Designing a nanobody against Protein yippee-like

The target is Protein yippee-like, possibly a single domain of it, and the binder is a 125-residue nanobody.

Target sequence: MKNSVTFKKDSYWQARGKYSRRLNIRCKKCNHLICTYQKDGPGNLRRLYFDRIFSSKSLVDLQDKNLKKVSDLRCSNCKEILGIPYIYVKEKRKAFRLFQDAIIKKVIKISHFG

Starting nanobody: QVQLVETGGGLVQAGGSLRLSCAASGRTSDILVMAWFRQAPGTEREFVALIDVTLETDYADSVKGRFVISRDNDKNMAYLQMNSLKSEDTAIYYCGAALNFRRGWGTKPKDYDYWGQGTQVTVSS

Folding the sequences together gives this model.
């Protein structure tokens, strides 16, 4: 019970119905795992909010960086462009706007015992 | 519900090499980060290296250029190749696994949810 996946639970999580899934996001071109992500709420994955990224380490660290210093999101393996950085103005959150046809998403099934 | 087992420890001459393995079993799909820590008698458990599920790595300064961490996600294995070993590398080496990862995490024992029993590495002069 103590060692389980935990979601970030804040005002953004609450605004989306207190419902989250953990996703793997892969490059469609080469299938390399790009990141793991907390998706709040139902719906399509259009944005990758920086404050919801759980891996990779370098992507997690972007939460502290000025957006002007953030490069496009690219596959770390094949360099395919996957998204561009921007501010989601409604919530003033840093995010990547994803190119939907460049990625594959898969829900990670979280422990049923926790 | 994740079990970690380290192998590959032993006695080695200074300047030599050793390869540690960590096998993860159980509900391994939840693991975001695998890491090696080490502890010598009378000291705190110290960070050595980590590798996340995307294969990105980080190292303690004391081992950079000598140690290489790697990971096989399909086999649920992590490895630590230790080269140019020194007497100060003598320690019990522990494999750790984390299900959660946040900004600033990875280098402290409290960041990890599961641990192996450890494997002894002894570097003789």
């Amino acid at each position: 019970m103590k060692n389980s996946v935990t979601f970030k639970k804040d005002s953004y999580w609450q605004a989306r119905g207190k419902y989250s899934r953990r996703l793997n996001i892969r490059c469609k071109k080469c299938n390399h795992l790009i990141c793991t992500y907390q998706k709040d709420g139902p719906g399509n994955l259009r944005r990758l909010y920086f404050d919801r990224i759980f891996s990779s380490k370098s992507l997690v660290d972007l939460q502290d960086k000025n957006l002007k210093k953030v490069s496009d999101l690219r596959c770390s393996n094949c360099k395919e462009i996957l998204g561009i950085p921007y501010i989601y103005v409604k919530e003033k959150r840093k995010a990547f706007r994803l190119f939907q046809d460049a990625i594959i998403k898969k829900v990670i099934k979280i422990s049923h015992f926790g | 519900q994740v079990q970690l087992v380290e192998t590959g420890g032993g006695l080695v001459q200074a300047g030599g090499s050793l390869r540690l393995s960590c096998a993860a079993s159980g509900r391994t799909s939840d693991i975001l980060v695998m890491a090696w820590f080490r502890q010598a008698p009378g000291t705190e458990r110290e960070f050595v290296a980590l590798i996340d599920v995307t294969l990105e790595t980080d190292y303690a300064d004391s081992v950079k250029g000598r140690f290489v961490i790697s990971r096989d996600n399909d086999k649920n294995m992590a490895y630590l190749q230790m080269n140019s070993l020194k007497s100060e590398d003598t320690a019990i080496y522990y494999c750790g696994a984390a299900l959660n990862f946040r900004r600033g995490w990875g280098t402290k024992p409290k960041d990890y949810d599961y641990w192996g029993q450890g494997t002894q590495v002894t570097v003789s002069s």

The target's site includes its N-terminal loop (Asn3 to Thr6), strand residues such as Arg22 and Thr36, a loop-and-helix stretch from Phe54 to Asp64, and its C-terminal tail. Numbering runs sequentially along each chain, without an antibody scheme. All structures and binding effects here are a prediction model's estimates, and none has been measured.

Each step makes replacements in the parent sequence, the best nanobody so far, and is compared with it.

1. Could Leu32 to Ser, Asp52 to Tyr and Arg103 to Gly give the binder a tighter hold? Leu32 (CDR1) rests on target Arg22 and Thr36. Asp52 (CDR2) touches target Ser56 and hydrogen-bonds to the Lys57 backbone. Arg103 (CDR3) hydrogen-bonds to target Gln63 and forms a salt bridge with Asp64.

Prediction: No, a far looser hold. No reliable pose emerges, and with all three loops altered, the blame cannot be assigned.

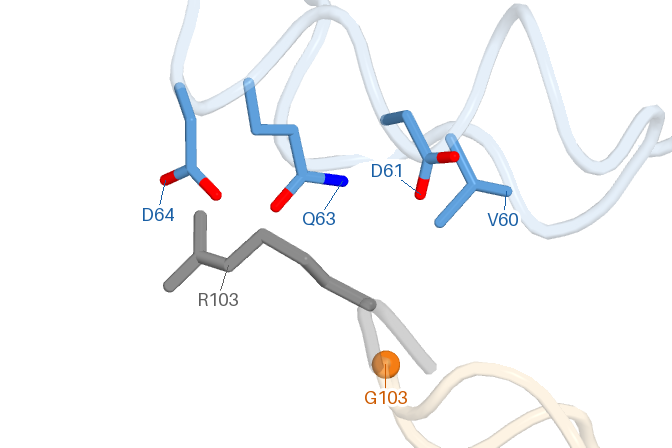
Arg103 to Gly, overlaid on the parent pose near target Gln63 and Asp64, with the old side chain gray, the new orange and target residues blue. The close-ups each come from a single predicted structure, whose polar contacts are dashed; a bond that most other predictions lack is treated as absent in the text.

2. Is combining Ser29 to Leu, Leu99 to Tyr and Asn100 to Asp neutral for binding? Ser29 grazes target Ile108 and Lys109. Leu99 touches target Ser4, and its backbone bonds to Arg22. Asn100 lies against target Val5 and hydrogen-bonds to Ser4 and Thr6.

Prediction: No, it is severely detrimental. The model cannot place the binder confidently. Aspartate lacks asparagine's side-chain hydrogen-bond donor, which may matter, but the other replacements could also be responsible.

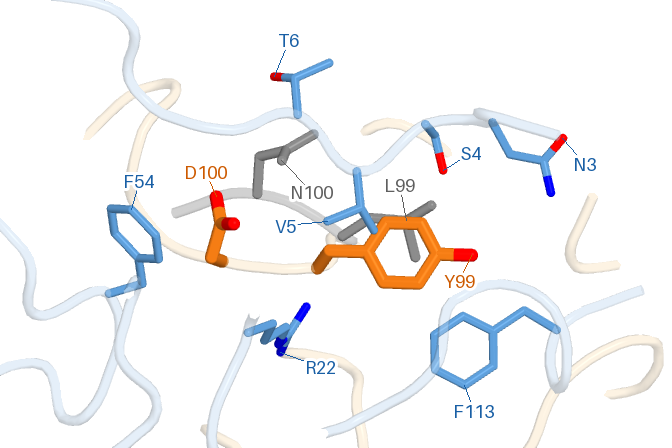
Asn100 to Asp and Leu99 to Tyr near target Ser4, Val5, Thr6 and Arg22.

3. Would you expect Tyr114 to Lys to help this binder engage the target? Tyr114, ending CDR3, lies against target Asn3 and hydrogen-bonds to its backbone.

Prediction: No, it should hinder engagement. Lysine makes no lasting contact. Binder Phe101 and Trp105 gain contacts, but Leu32 and Leu99 lose target Arg22, and Asn100 loses Val5. Tyrosine probably helps steady the target's N-terminal loop.

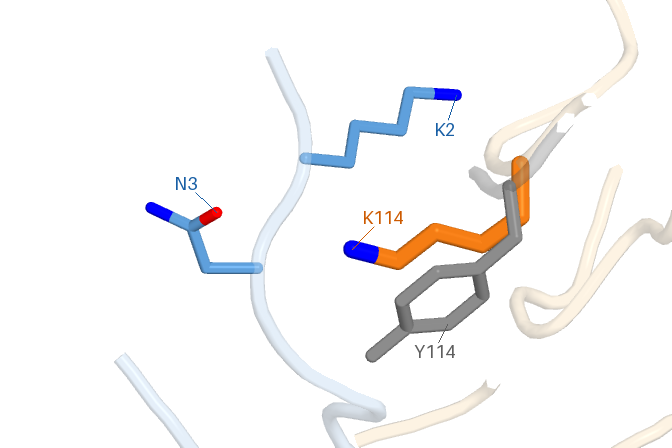
Tyr114 to Lys near target Lys2 and Asn3.

4. Does binding get worse or better with Asp52 to Leu and Arg103 to Pro? The old residues bond to the target's Lys57 backbone and its Gln63 and Asp64, respectively.

Prediction: Much worse, most likely. No dependable pose is found. Neither new side chain can hydrogen-bond or pair charges, so either replacement could explain this.

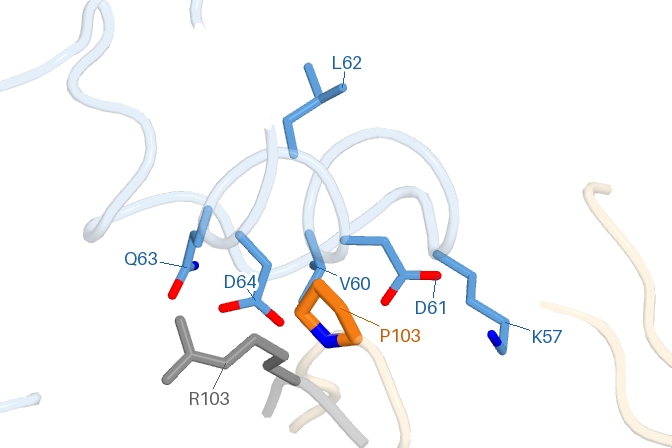
Arg103 to Pro, overlaid on the parent pose near target Gln63 and Asp64.

5. Should you expect Leu32 to Tyr and Asp113 to Gly to leave binding intact, or change it? Leu32 sits on target Arg22 and Thr36, while Asp113 touches target Asn3 and bonds to it through its own backbone.

Prediction: Change it, for the worse. Tyr32 hydrogen-bonds to target Arg22 and touches Thr36 and Phe54, but Gly113 loses contact. Binder Leu99 and Asn100 also give up interactions with target Arg22, Val5 and Thr6. Either added bulk or glycine's flexibility may unsettle CDR3.

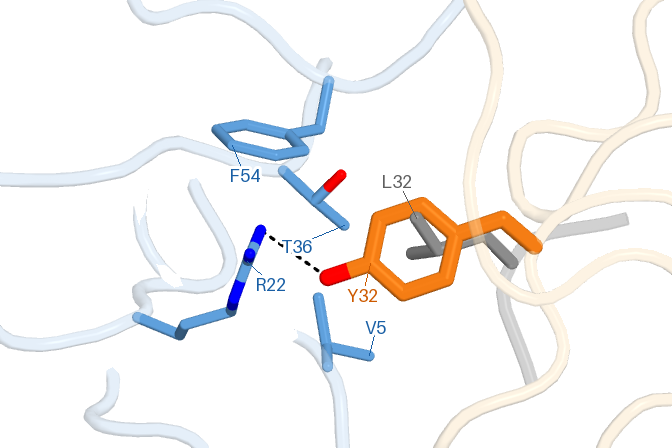
Leu32 to Tyr near target Arg22, Thr36 and Phe54.

6. Could Arg103 to Tyr alone tighten the hold? The arginine reaches target Gln63 and Asp64.

Prediction: No, the hold is far looser. The binder has no convincing placement. Tyrosine can hydrogen-bond but has no positive charge, suggesting that the salt bridge matters. That also fits the variants carrying glycine and proline here.

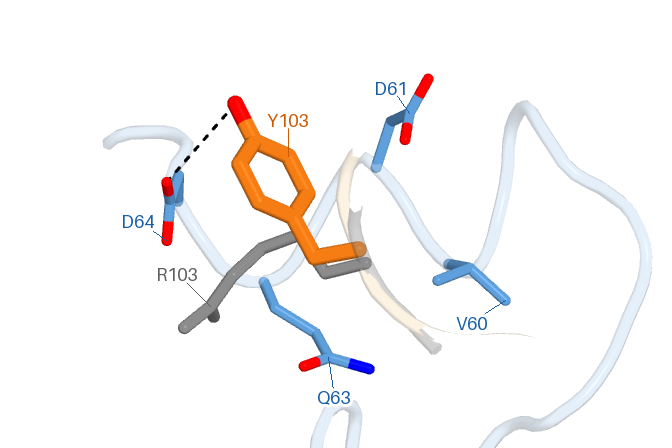
Arg103 to Tyr near target Gln63 and Asp64.

7. Is Thr54 to Asn a neutral change for binding? Thr54, in CDR2, nestles against target Leu33 and Ser56.

Prediction: No, it is strongly detrimental. The pose becomes uncertain. Both residues are polar, so threonine's compact, branched shape and methyl group may be what suits the space beside the target's leucine.

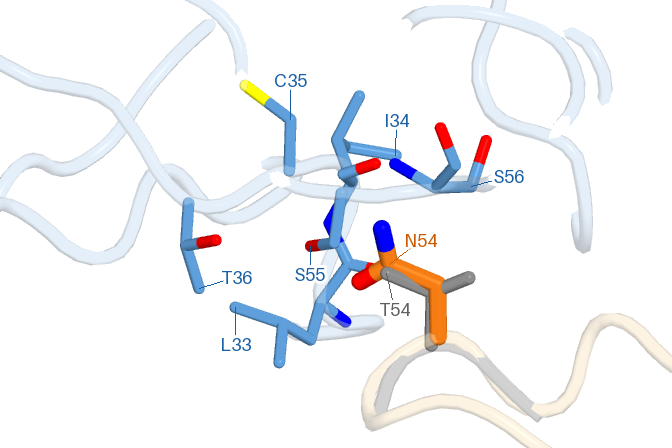
Thr54 to Asn, overlaid on the parent pose near target Leu33 and Ser56.

8. Would you expect Asp52 to Ser to help engagement? Asp52 meets target Ser56 and the backbone of Lys57.

Prediction: No, it should greatly hinder engagement. The model settles on no clear pose. Serine is shorter and uncharged, and probably cannot reproduce the carboxylate's hydrogen bond. The tyrosine and leucine tried earlier also lack that group.

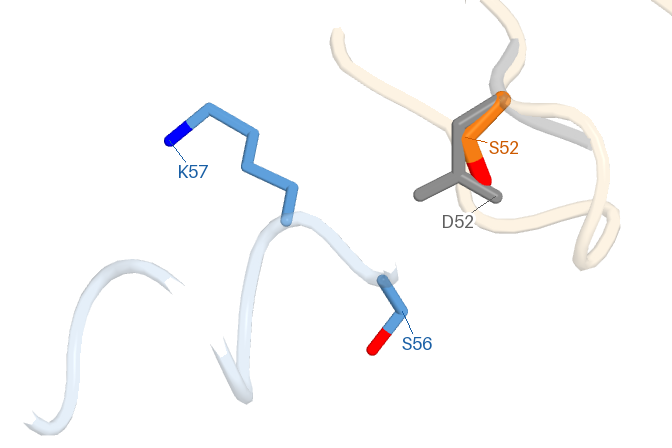
Asp52 to Ser, overlaid on the parent pose near target Ser56 and Lys57.

9. Does binding get worse or better with Arg27 to Ile, Phe101 to Lys and Tyr114 to Trp? Arg27 hydrogen-bonds to target Ser111, Phe101 leans on target Lys57, and Tyr114 bonds to the target's Asn3 backbone.

Prediction: Worse, most likely. Ile27 touches target Phe113, Lys101 only brushes Phe54 and Val60, and Trp114 meets Asn3 without the hydrogen bond. Other contacts are traded too. Losing tyrosine's hydroxyl would fit step 3, but that replacement is not isolated here.

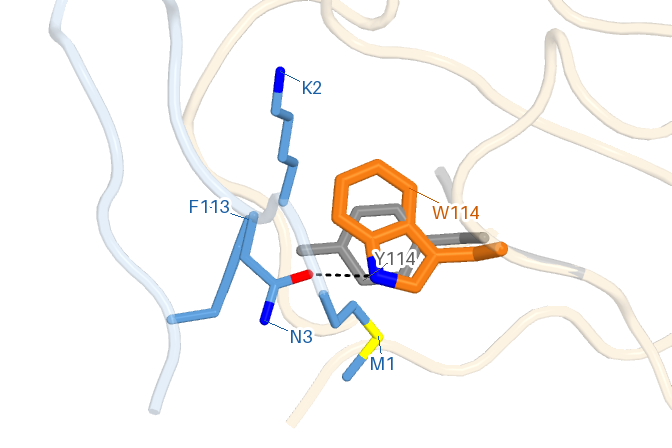
Tyr114 to Trp near target Lys2, Asn3 and Phe113.

10. Should Thr54 to Val, Glu56 to Trp and Phe101 to Tyr leave binding intact, or change it? Thr54 touches target Leu33 and Ser56, Glu56 hydrogen-bonds to target Ser56 and Ser58, and Phe101 contacts target Lys57.

Prediction: Change it, much for the worse. No trustworthy pose remains. Removing a hydroxyl and a carboxylate from CDR2 may leave the target's serines without partners, though the individual effects are unknown.

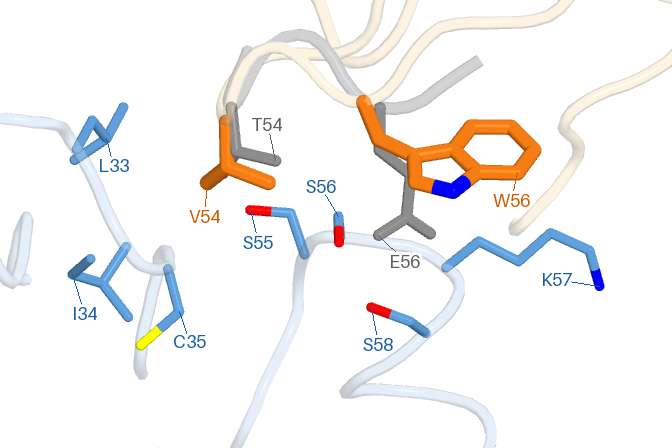
Thr54 to Val and Glu56 to Trp near target Leu33, Ser56 and Ser58.

11. Could Glu56 to Thr give a tighter hold? Glu56 lies along target Ser56 to Ser58, bonding to both serines, including the Ser58 backbone.

Prediction: No, a much looser one. The binder's position is unresolved. A carboxylate suits the hydroxyls and backbone amides at the start of a helix, and threonine probably lacks the reach and charge to substitute.

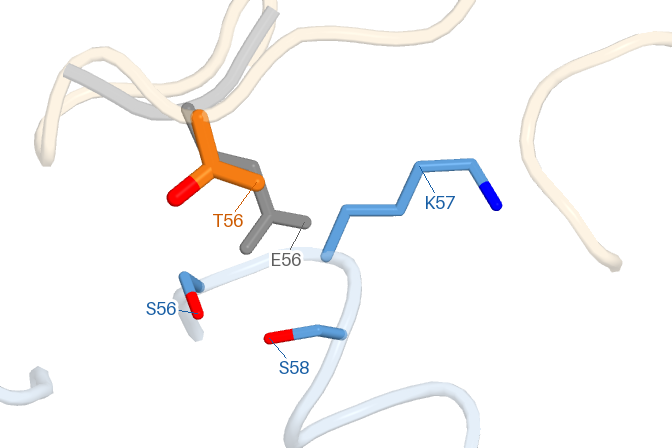
Glu56 to Thr near target Ser56, Lys57 and Ser58.

12. Is Asp30 to Pro neutral for binding? Asp30, in CDR1, touches target Val5, and its backbone hydrogen-bonds to target Arg22.

Prediction: No, it is detrimental. The pose shifts, and Pro30 meets target Ile108 instead. Contacts with target Ser111, Thr6 and Gln63 also thin out. Proline's ring probably restricts the backbone so that it cannot keep the Arg22 bond.

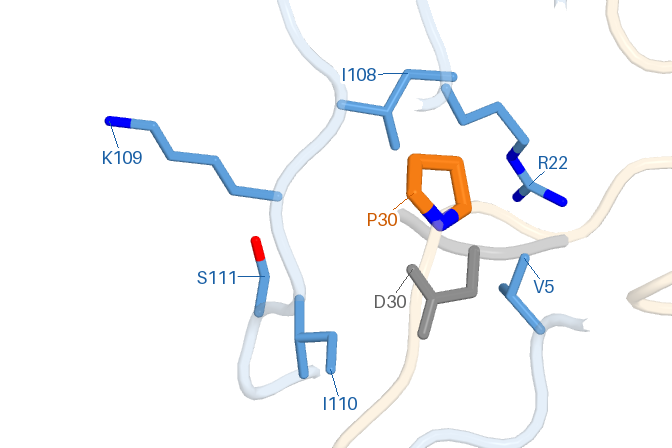
Asp30 to Pro near target Val5, Arg22 and Ile108.

13. Would you expect Val53 to Asn and Phe101 to Ser to help engagement? Val53 rests on target Leu33, and Phe101 on target Lys57.

Prediction: Yes, they should help. Asn53 keeps the Leu33 contact and adds hydrogen bonds to target Thr36 and Ser55. Ser101 touches target Phe54, binder Trp105 takes over Lys57, and binder Arg102 loses a bond to target Thr6. The amide plausibly satisfies polar groups that valine cannot, although credit belongs to the pair. Both replacements enter the parent sequence.

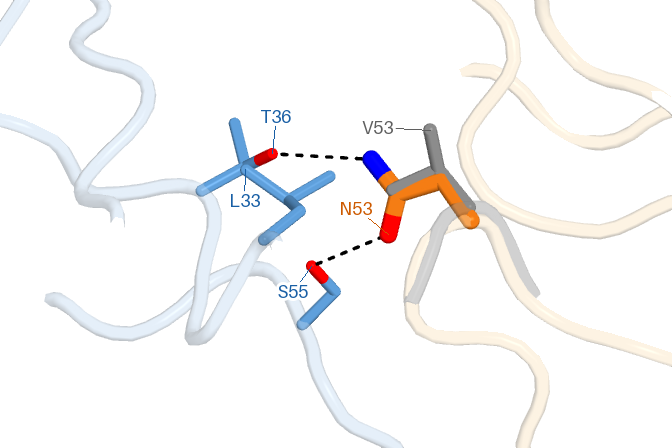
Val53 to Asn near target Leu33, Thr36 and Ser55.

14. Does binding get worse or better with Asn53 to Ile and Glu56 to Gly? Asn53 bonds to target Thr36 and Ser55, and Glu56 to target Ser56 and Ser58.

Prediction: Far worse, most likely. No credible pose appears. Both sets of side-chain hydrogen bonds become impossible, and step 11 suggests that losing glutamate could be enough.

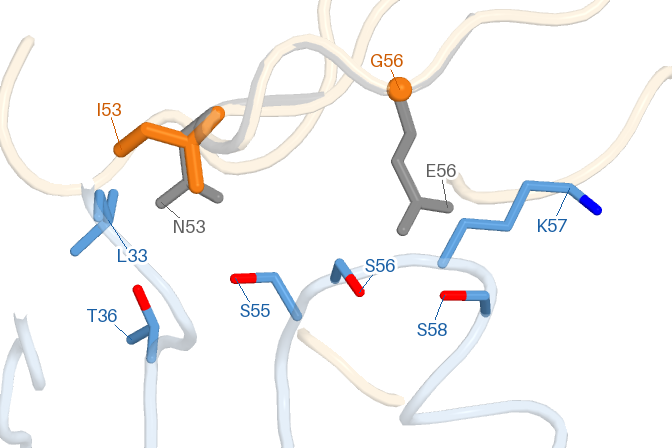
Asn53 to Ile and Glu56 to Gly, overlaid on the parent pose near target Thr36, Ser55, Ser56 and Ser58.

15. Should Asp52 to Pro leave binding intact, or change it? Asp52 still touches target Ser56 and bonds to the Lys57 backbone.

Prediction: Change it, sharply for the worse. The model again finds no reliable arrangement. Proline may distort CDR2, but the missing carboxylate is the explanation that fits every replacement here.

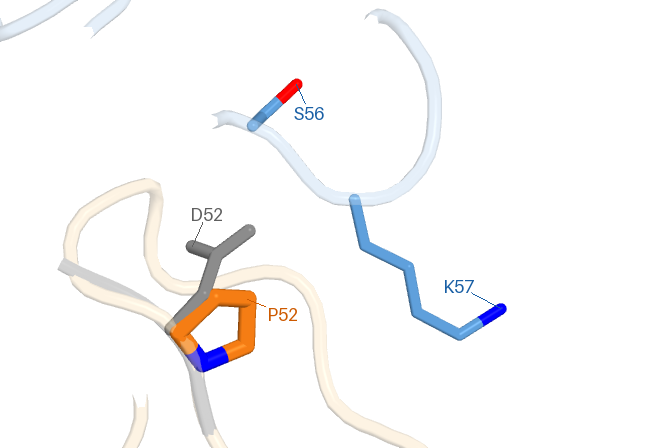
Asp52 to Pro, overlaid on the parent pose near target Ser56 and Lys57.

16. Could Leu99 to Ile tighten the hold? Leu99 contacts target Ser4, with a backbone hydrogen bond to target Arg22.

Prediction: Yes, a tighter hold. Ile99 keeps both interactions and also reaches target Asn3 and Val5. Branching closer to the backbone seems to fit this loop better at the same size. Ile99 joins the parent sequence.

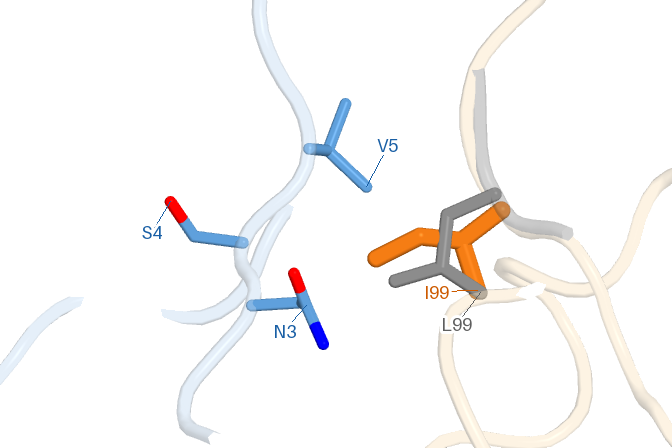
Leu99 to Ile near target Asn3, Ser4 and Val5.

17. Is combining Ser29 to Asp, Asp30 to Ile and Thr107 to Arg neutral for binding? Ser29 skims target Ile108, Asp30 touches target Val5 and bonds through its backbone to Arg22, and Thr107 has no persistent target contact.

Prediction: No, it is beneficial. The new residues make essentially the same contacts, while binder Arg27 loses target Ser111, so the contacts do not explain the gain. Isoleucine may suit the hydrophobic Val5 better, but it is not tested alone. All three are carried forward.

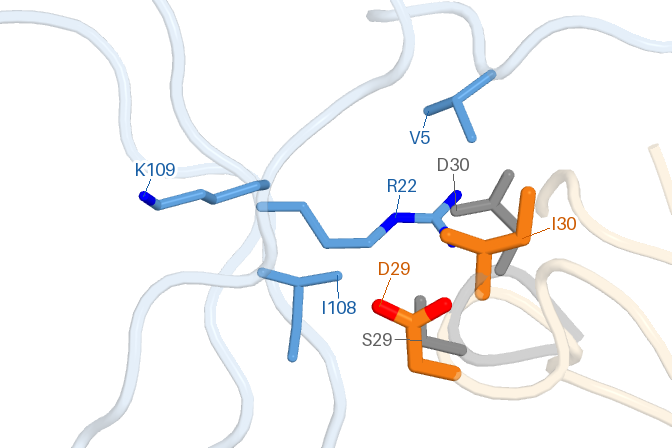
Asp30 to Ile and Ser29 to Asp near target Val5, Arg22 and Ile108.

18. Would you expect Asn53 to Thr, Thr54 to Glu and Glu56 to Trp to help engagement? Asn53 bonds to target Thr36 and Ser55. Thr54 touches target Leu33 and Ser56, and its backbone bonds to His32. Glu56 bonds to target Ser56 and Ser58.

Prediction: No, they should badly hinder it. No pose is well supported. The combination probably disrupts CDR2's polar network, consistent with steps 7 and 11.

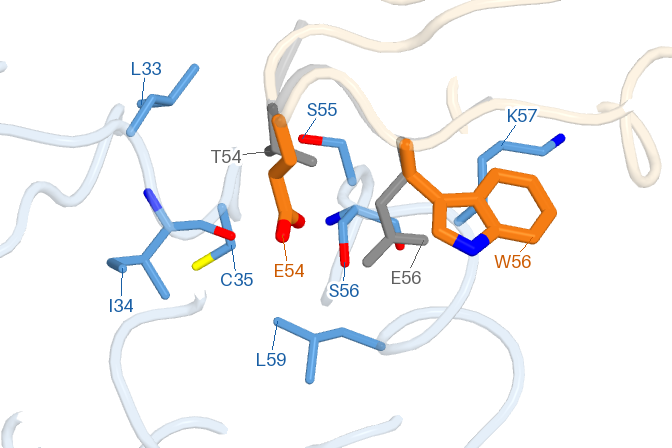
Thr54 to Glu and Glu56 to Trp, overlaid on the parent pose near target Leu33, Ser56 and Lys57.

The best design is the one from step 17, with a confidently modelled interface and far better predicted binding than the start. It carries Ser29 to Asp, Asp30 to Ile, Val53 to Asn, Leu99 to Ile, Phe101 to Ser and Thr107 to Arg.

Final nanobody: QVQLVETGGGLVQAGGSLRLSCAASGRTDIILVMAWFRQAPGTEREFVALIDNTLETDYADSVKGRFVISRDNDKNMAYLQMNSLKSEDTAIYYCGAAINSRRGWGRKPKDYDYWGQGTQVTVSS

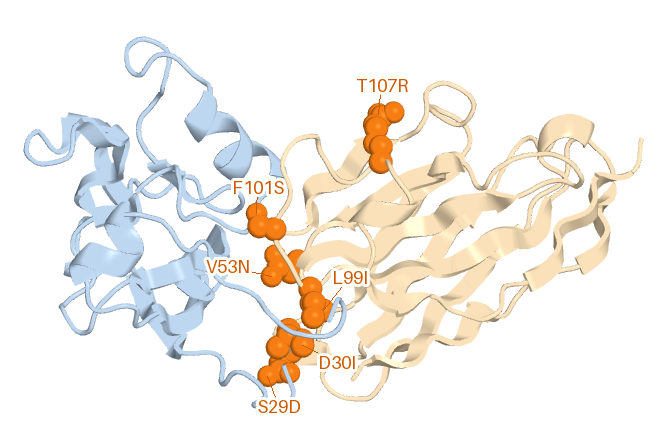
The final complex, with the target pale blue, the binder pale orange and side chains that differ from the start as orange spheres.

For this target, the predictions favor a polar CDR2: carboxylates at binder positions 52 and 56 facing target Ser56 to Ser58, threonine at 54 against Leu33, and asparagine at 53 reaching Thr36 and Ser55. They favor a positive Arg103 opposite target Asp64, with a small Ser101 beside target Phe54 and Trp105 on Lys57. Around the target's N-terminal loop and Arg22, they favor aliphatic Ile30, Leu32 and Ile99, plus hydrogen-bonding Asn100 and Tyr114. Support for positions 30, 32, 53, 100 and 101 comes largely from combined replacements.

The predictions argue against proline at 30 and against replacing Asp52, Thr54, Glu56, Arg103 or Tyr114, even when the substitute is also polar.